# Binder design problems: a nanobody against a PilT protein domain protein

The target is a PilT protein domain protein from Bacteria.

Target sequence: MGILVDANIYLAVILNEPEKIKIIEITQADDLISPAVLPFEIGNALSAMYKRNRLDKNQIIECYSIFQQIPIRLINVNVQTSLAIAADYGIYAYDAYYLEIAKRFKCSLMSLDNRMKEVASDLGIHLLEV

Starting nanobody, numbered sequentially along the chain: EVQLVESGGGLVQPGGSLRLSCAASGSIPDIRFKAWYRQAPGKGRELVAGILSYGLTVYADSVKGRFTISRDNAKNTLYLQMNSLRPEDTAVYYCAFVTARNERGVANYYWGQGTLVTVSS

Folding the sequences together gives this model.
């Protein structure tokens, strides 16, 4: 019943990217699910934006505070199954964690990453388009 | 059944301010999203501002920095503070409360009757 949501969707919302309004309209009635590593992914992305001078120190801390307001069900991955997916499709493990959970829980996936969407479609995972 | 009643609309000069209120009454279900929409003559209804049940807000680019959405959960009331009003803000403003999806996958929208805001000299 939930939607599995990729880190780049959360980032689009907390950074006020053009897709934010549509993302909220599509997802606002649903429960959100993501791999338990999601907070670390968000932290890494915000830190990278600081290093690239896109955001200052106060901004990255505030963005993470906004992310923390979002109620997300964090799910532990099966790492061995995820690695098999990563090897079969030539993708990184962090992307495979999402695909593993979506397949195991039979939930829809939302992502802005074209490669993840291609692999998801091949695995029979339903995509929610932005 | 939930009933939504908007108030606070009216005629205002450019640069002025208005505060819209939306009072909810009746049997209020689990609401995930509370929002203000507006509809100008001859145009579709568009989202102006919204607030998710956990507090995150969204604003249309055209109103960002000028409008502020807020809520009082104890009074079941939603507000829209509209500052620096412009003629293009002229529209009927509608309050909407949107439910969580039920077992059949349906989320219900509850709408008020609308309140007219006119911005003109």
């Amino acid at each position: 019943m939930g939607i599995l949501v990729d880190a780049n969707i959360y980032l689009a919302v907390i950074l006020n990217e053009p897709e934010k309004i549509k993302i909220i309209e599509i997802t606002q009635a649903d429960d959100l699910i993501s791999p338990a590593v999601l907070p670390f992914e968000i932290g890494n992305a915000l830190s990278a934006m600081y290093k690239r001078n896109r955001l200052d120190k106060n901004q990255i801390i505030e963005c993470y505070s906004i992310f923390q307001q979002i109620p997300i069900r964090l799910i532990n991955v099966n790492v061995q199954t995820s690695l098999a997916i990563a090897a079969d499709y030539g993708i990184y493990a962090y992307d495979a964690y999402y695909l593993e959970i979506a397949k195991r829980f039979k939930c829809s996936l939302m992502s802005l990453d074209n490669r993840m969407k291609e692999v998801a479609s091949d695995l029979g995972i339903h995509l929610l388009e932005v | 059944e939930v009933q939504l009643v908007e108030s606070g609309g009216g005629l205002v000069q450019p640069g002025g301010s208005l505060r819209l209120s939306c009072a909810a009454s009746g049997s209020i279900p689990d609401i995930r999203f509370k929002a203000w929409y507006r509809q100008a003559p001859g145009k579709g209804r568009e989202l102006v501002a919204g607030i998710l049940s956990y507090g995150l807000t969204v604003y249309a680019d055209s109103v960002k920095g000028r409008f502020t959405i807020s809520r009082d959960n104890a009074k079941n009331t939603l507000y829209l503070q509209m500052n620096s009003l412009r003629p293009e803000d002229t529209a009927v403003y509608y309050c909407a409360f949107v439910t969580a999806r039920n077992e059949r996958g349906v989320a219900n929208y509850y709408w008020g009757q609308g309140t007219l805001v006119t911005v003109s000299s």

No laboratory measurement stands behind what follows: the structures are modelled, and each mutation's effect is called from how a structure prediction model rates the interface.

## 1. Y54S

The template, meaning the best design so far, is the starting nanobody. Its Y54, in CDR2, lies against the target's Q69, I70 and P71. Y54S swaps this aromatic ring for a small hydroxyl side chain. Is the Y54S variant predicted to lose affinity for the target?

Yes, a large loss of affinity is predicted, and the template stays as it was. The model no longer places S54 with confidence, so its contacts cannot be read. Serine is probably too small to cover the surface the tyrosine covered.

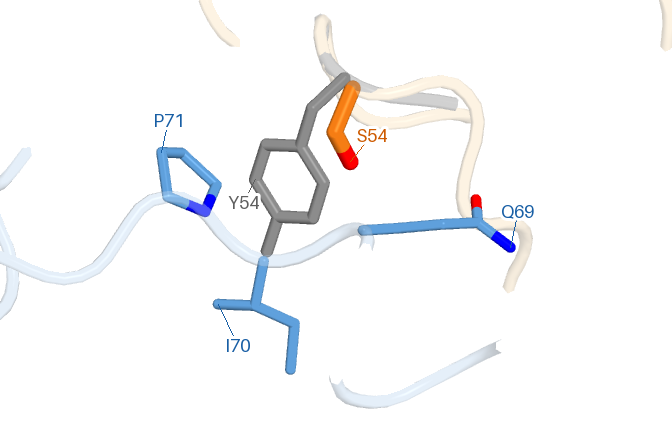
Close-up of Y54S laid onto the earlier design's pose, with the old side chain in gray, the new one in orange and target residues Q69, I70 and P71 in blue. These views use one predicted model apiece and draw its polar contacts as dashes; the description keeps to bonds found in a majority of the models.

## 2. A107V

The binder's A107, in CDR3, only grazes A29 of the target. A107V adds two methyl groups' worth of nonpolar bulk. Is it true, as my colleague thinks, that the A107V variant is predicted to bind more poorly than the template? I would value your opinion.

No, it is predicted to bind much more strongly, and A107V is carried forward. V107 now rests firmly against A29, and the binder's R32 gains a hydrogen bond to the backbone of the target's Q28. The larger nonpolar side chain likely fills space that alanine left open.

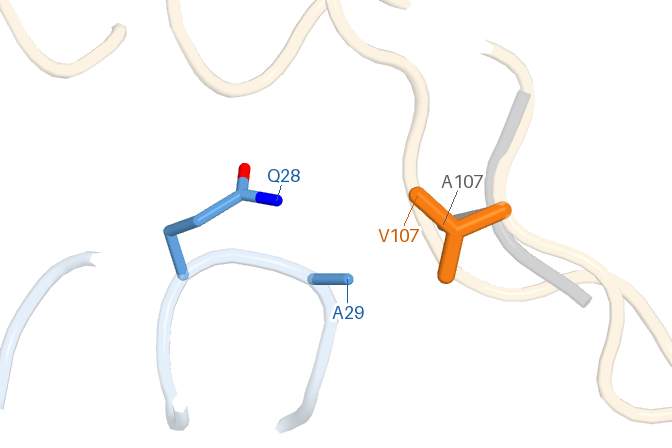
Close-up of A107V, with target residues Q28 and A29.

## 3. G55Y

G55 sits in CDR2 beside Y54 and has only a slight contact with the target's Q69. G55Y puts a large aromatic side chain where there was none. In terms of predicted binding, is the G55Y variant an improvement or a regression over the template?

A regression is predicted, a plain one, and G55 is kept. Y55 finds no lasting contact of its own, while the neighbouring Y54 loses its contact with Q69. The added bulk may be crowding a tyrosine that was already well used.

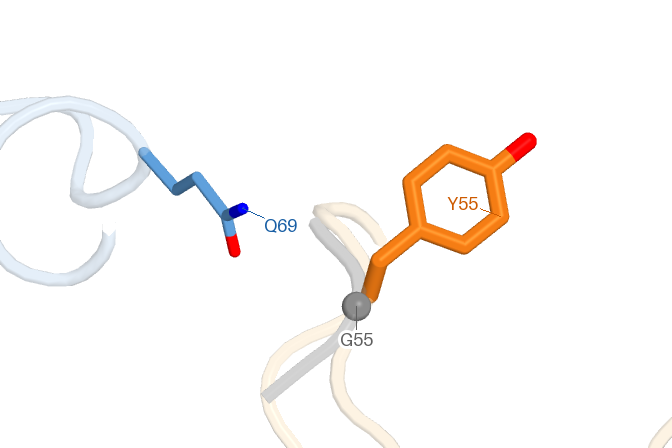
Close-up of G55Y, with target residue Q69.

## 4. F33Y

F33, in CDR1, lies against I24 and Q28 on a target helix. F33Y keeps the ring and adds a hydroxyl group. Does the F33Y variant lose predicted affinity for the target?

No, affinity is predicted to be about the same, and the template keeps its phenylalanine. Y33 touches the same two residues, I24 and Q28. The shared aromatic ring probably does most of the work here, with the hydroxyl adding little either way.

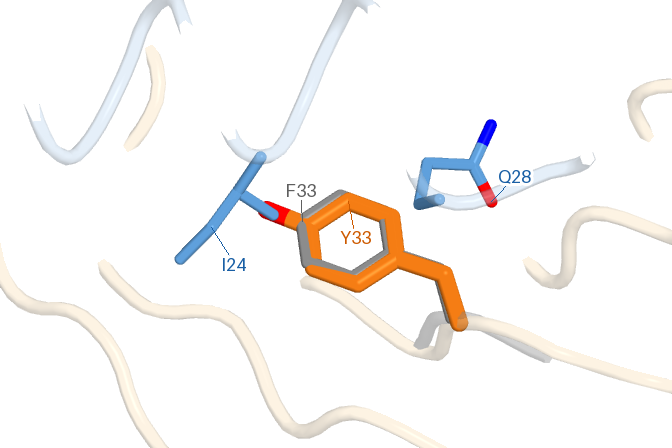
Close-up of F33Y, with target residues I24 and Q28.

## 5. R32N

R32, in CDR1, forms a salt bridge with the target's D31 and a hydrogen bond to the backbone of Q28. R32N replaces a long, positively charged side chain with a shorter, neutral one. Is my colleague right to expect the R32N variant to bind more poorly than the template?

Yes, your colleague is right: the predicted loss is large, and R32 stays. The model gives no reliable placement for N32. Asparagine is polar but carries no charge, so it cannot replace the salt bridge to D31, which likely explains much of the loss.

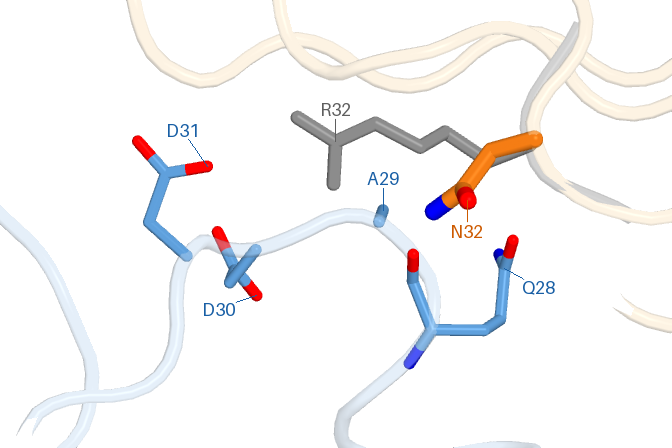
Close-up of R32N laid onto the earlier design's pose, with target residues Q28, A29, D30 and D31.

## 6. R101N

R101, in CDR3, forms a salt bridge with the target's D30, lies against A29 and D30, and shares a backbone-to-backbone hydrogen bond with A29. R101N removes the charge and shortens the side chain. Is the R101N variant a predicted improvement or a regression?

A regression, and a large one by prediction, so R101 is retained. N101 has no dependable position in the model. As at position 32, the likely cost is a positive charge facing an aspartate.

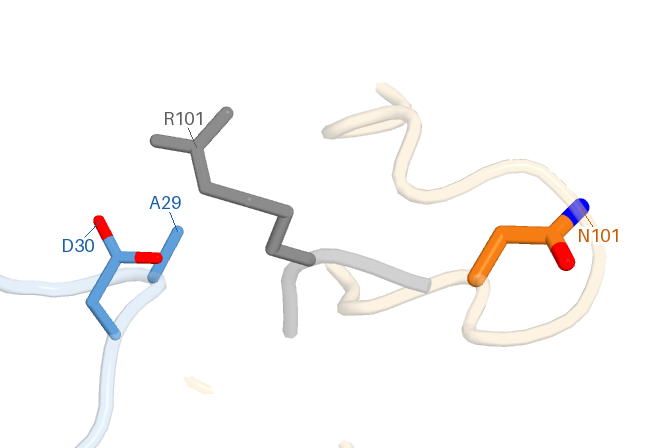
Close-up of R101N laid onto the earlier design's pose, with target residues A29 and D30.

## 7. R101T

The same arginine, with the same contacts to the target's A29 and D30, is now replaced by threonine, which is smaller still and also neutral. Does the R101T variant lose predicted affinity?

Yes, much affinity is predicted to be lost, and the template is unchanged. T101 cannot be placed with confidence either. Two different neutral side chains have now failed in the model at this position, which fits a need for positive charge opposite D30.

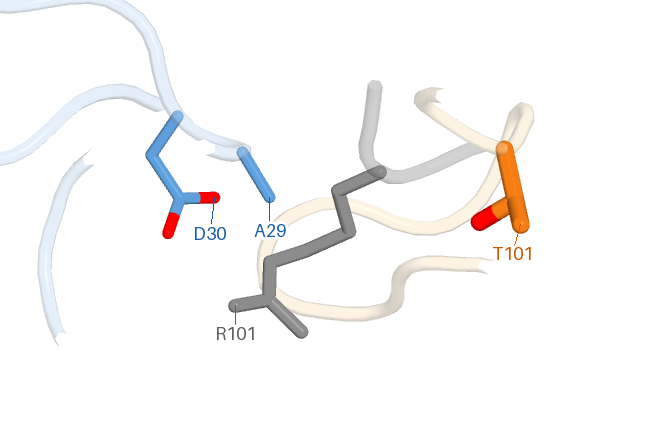
Close-up of R101T laid onto the earlier design's pose, with target residues A29 and D30.

## 8. V98I

V98, in CDR3, makes only a light contact with the target's Q28. V98I lengthens the nonpolar side chain by one carbon. My colleague thinks the V98I variant should bind more poorly than the template. Do you agree?

No, it is predicted to bind more strongly, and V98I joins the template. I98 still makes only a light contact with Q28, so the listed contacts do not explain the gain.

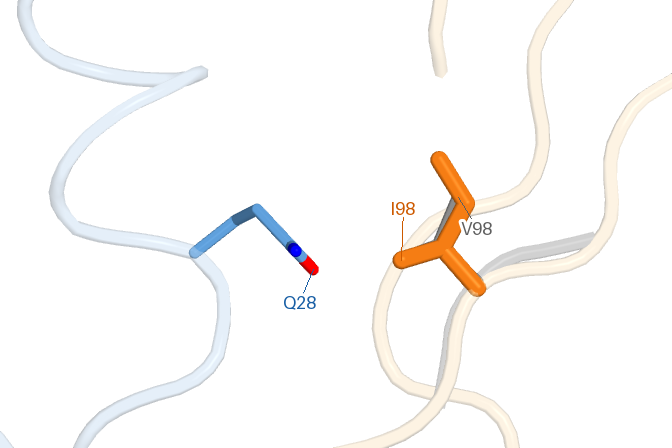
Close-up of V98I, with target residue Q28.

## 9. G55A + T57S + T99L

Three mutations arrive together. In CDR2, G55 lightly touches the target's Q69, and T57 makes a hydrogen bond to K20 through its own backbone. In CDR3, T99 lightly touches Q28 and A29. In predicted binding, is the G55A + T57S + T99L variant an improvement or a regression?

A regression, with a large predicted loss, and none of the three is kept. The new side chains have no trustworthy placement. Since the mutations were made together, the loss cannot be assigned to any one of them.

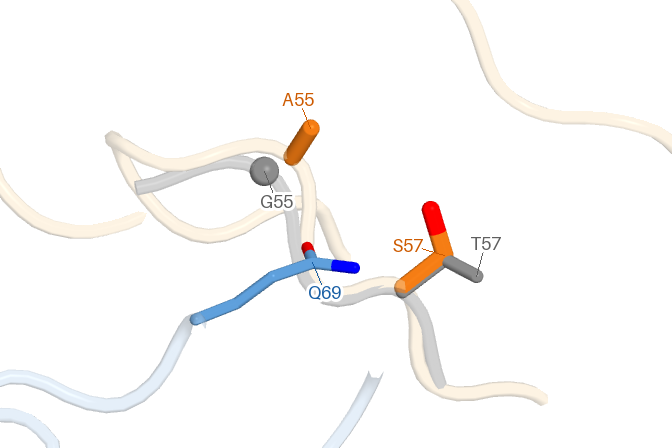
Close-up of T57S and G55A laid onto the earlier design's pose, with target residue Q69.

## 10. G55D + Y59W + T99G

G55 and T99 change again, to a negatively charged residue and to one with no side chain. Y59, in CDR2, which lightly touches the target's I21, becomes tryptophan. Does the G55D + Y59W + T99G variant lose predicted affinity?

Yes, a large loss is predicted, and the template stands. Once more the model offers no confident arrangement for the new residues. The contacts being replaced were all slight, so they do not explain so large an effect, and the responsible mutation remains unknown.

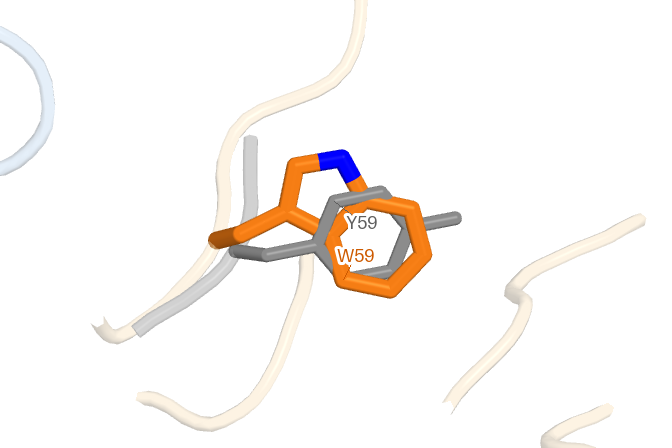
Close-up of Y59W laid onto the earlier design's pose, with no target residue close enough to be drawn.

## 11. V58A

V58, in CDR2, lies against K20 and I21 of the target. V58A trims this nonpolar side chain. Would you share my colleague's view that the V58A variant binds more poorly than the template?

No, stronger binding is predicted, and V58A is carried forward. A58 keeps its contacts with K20 and I21, and the binder's framework residue L47 now reaches I21 as well. The smaller side chain may leave room for L47 to take part.

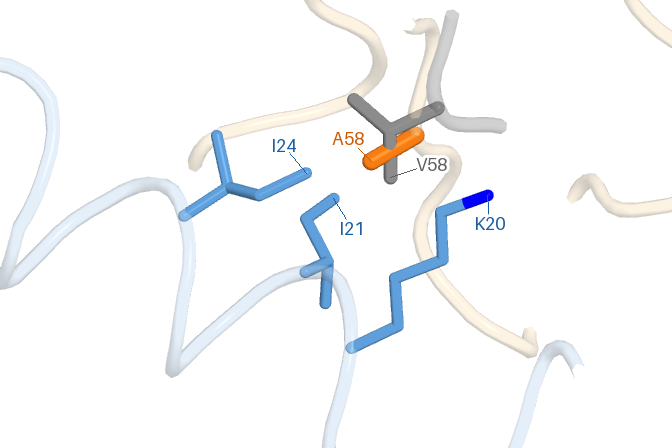
Close-up of V58A, with target residues K20, I21 and I24.

## 12. R32P

In the current template, R32 keeps its salt bridge with the target's D31 and hydrogen-bonds to the backbone of A29 and D30. R32P installs a rigid, uncharged residue. Is the R32P variant a predicted improvement or a regression?

A regression, again predicted to be large, so R32 remains. P32 is left without a reliable pose. Proline, like asparagine before it, cannot supply the positive charge that D31 pairs with.

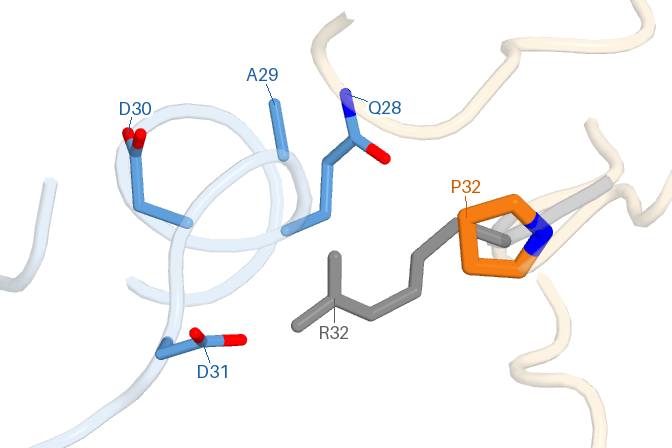
Close-up of R32P laid onto the earlier design's pose, with target residues Q28, A29, D30 and D31.

## 13. F33D

F33 still lies against the target's I24 and Q28. F33D exchanges its nonpolar ring for a small, negatively charged side chain. Does the F33D variant lose predicted affinity?

Yes, the predicted loss is large, and F33 is kept. D33 is not confidently placed. A charged group is likely a poor partner for the nonpolar I24, whereas tyrosine, which keeps the ring, was tolerated here.

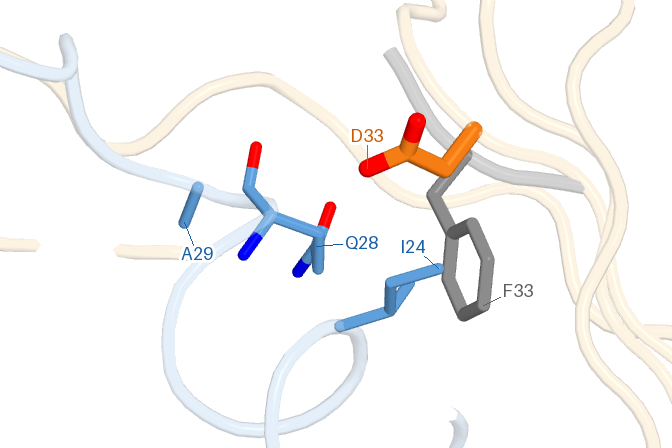
Close-up of F33D laid onto the earlier design's pose, with target residues I24, Q28 and A29.

## 14. Y54W + L56N + I98R

Y54 lies against the target's Q69, I70 and P71, L56 (also in CDR2) against I24, and I98 lightly against Q28. They become a larger aromatic, a polar residue and a positively charged one. My colleague predicts poorer binding than the template for the Y54W + L56N + I98R variant. Is that right?

Yes, your colleague is right, by a wide predicted margin, and all three mutations are dropped. None of the new side chains can be located with confidence. Losing the nonpolar L56 beside I24 could contribute, but no single mutation can be blamed.

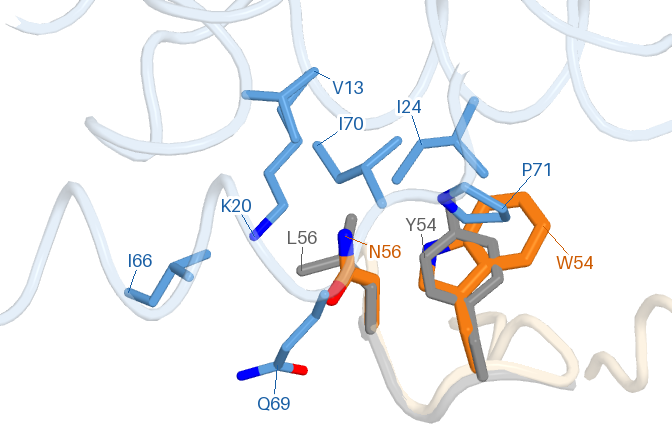
Close-up of Y54W and L56N laid onto the earlier design's pose, with target residues V13, K20, I24, I66, Q69, I70 and P71.

## 15. S53N + Y59E + I98N

S53, in CDR2, has no lasting contact with the target, while Y59 lightly touches I21 and I98 lightly touches Q28. All three become polar or charged. Is the S53N + Y59E + I98N variant a predicted improvement or a regression?

An improvement is predicted, and all three mutations are carried forward. N53 still lacks a steady contact, and E59 and N98 touch the same residues as lightly as before. Elsewhere, R32 gains a hydrogen bond to the backbone of Q28, and L56 reaches V13. Which mutation brings the benefit is not resolved.

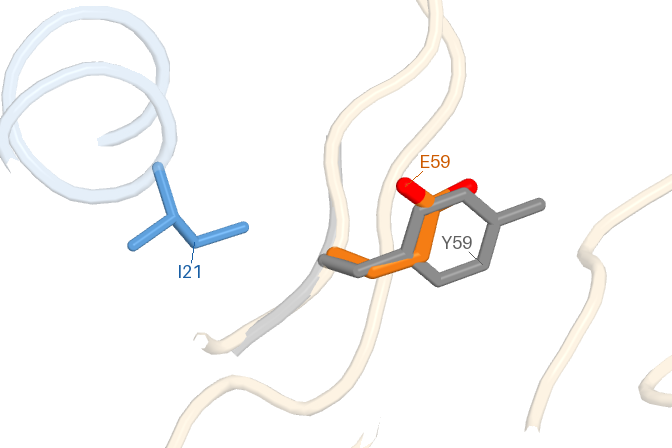
Close-up of Y59E, with target residue I21.

## 16. V107F

V107, in CDR3, rests against the target's A29. V107F replaces it with a much larger aromatic side chain. Does the V107F variant lose predicted affinity?

Yes, a large loss is predicted, and V107 stays. F107 still meets A29, and both N98 and Y109 of the binder gain hydrogen bonds to Q28, so the contacts alone do not account for the result. Phenylalanine may simply be too bulky for this spot.

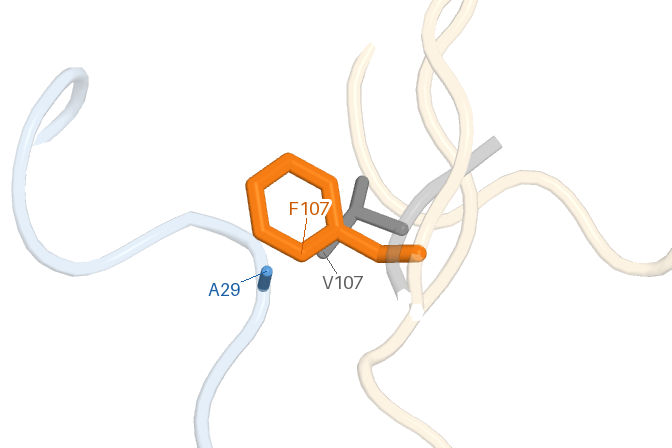
Close-up of V107F, with target residue A29.

## 17. L56M

L56, in CDR2, lies against V13 and I24 of the target. L56M substitutes a longer, more flexible nonpolar side chain. Should we accept my colleague's view that the L56M variant binds more poorly than the template?

No, binding is predicted to be comparable, and the template keeps L56. M56 touches V13 and I24 and adds K20 and I70, yet the extra contacts bring no predicted gain. Both side chains are nonpolar and similar in size, which likely matters more.

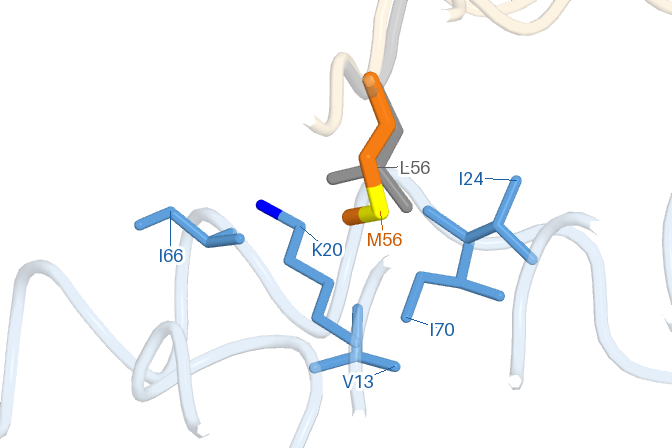
Close-up of L56M, with target residues V13, K20, I24, I66 and I70.

## The final design

The best design is the template that came out of problem 15, carrying S53N, V58A, Y59E, V98N and A107V relative to the start. It is predicted to bind far better than the starting nanobody.

Final sequence: EVQLVESGGGLVQPGGSLRLSCAASGSIPDIRFKAWYRQAPGKGRELVAGILNYGLTAEADSVKGRFTISRDNAKNTLYLQMNSLRPEDTAVYYCAFNTARNERGVVNYYWGQGTLVTVSS

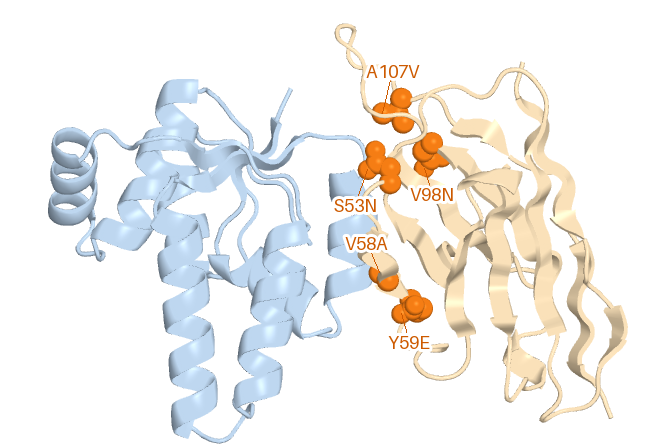
The whole final complex, with the target in pale blue, the binder in pale orange and the side chains that differ from the start as orange spheres.

## What this target wants from a binder

The predictions favor positive charge facing the target's D30 and D31. Arginine at 101 and 32 supplies it, and every neutral replacement tried, N or T at 101 and N or P at 32, is predicted to cost a great deal.

They also favor an aromatic ring at 33 against I24 and Q28, where F and Y serve equally and D does not. Y54 suits the patch formed by Q69, I70 and P71, and serine is a poor substitute; tryptophan was tried only in a losing combination, so it remains open. At 56, L and M perform alike near V13 and I24, while N is untested on its own.

Size needs care. Position 107 favors valine over both the smaller alanine and the much larger phenylalanine, and position 58 favors alanine over valine. Tyrosine at 55 is best avoided, while A and D there were seen only within losing groups.

Position 98 is less clear. Isoleucine improves on valine, and asparagine appears in a winning trio, but arginine appears in a losing one. The gains from S53N and Y59E are likewise known only as part of that winning trio. L52, which lies against I24 and Q28, and K64, which hydrogen-bonds to the backbone of N16, were never varied, so their importance is inferred from contacts alone.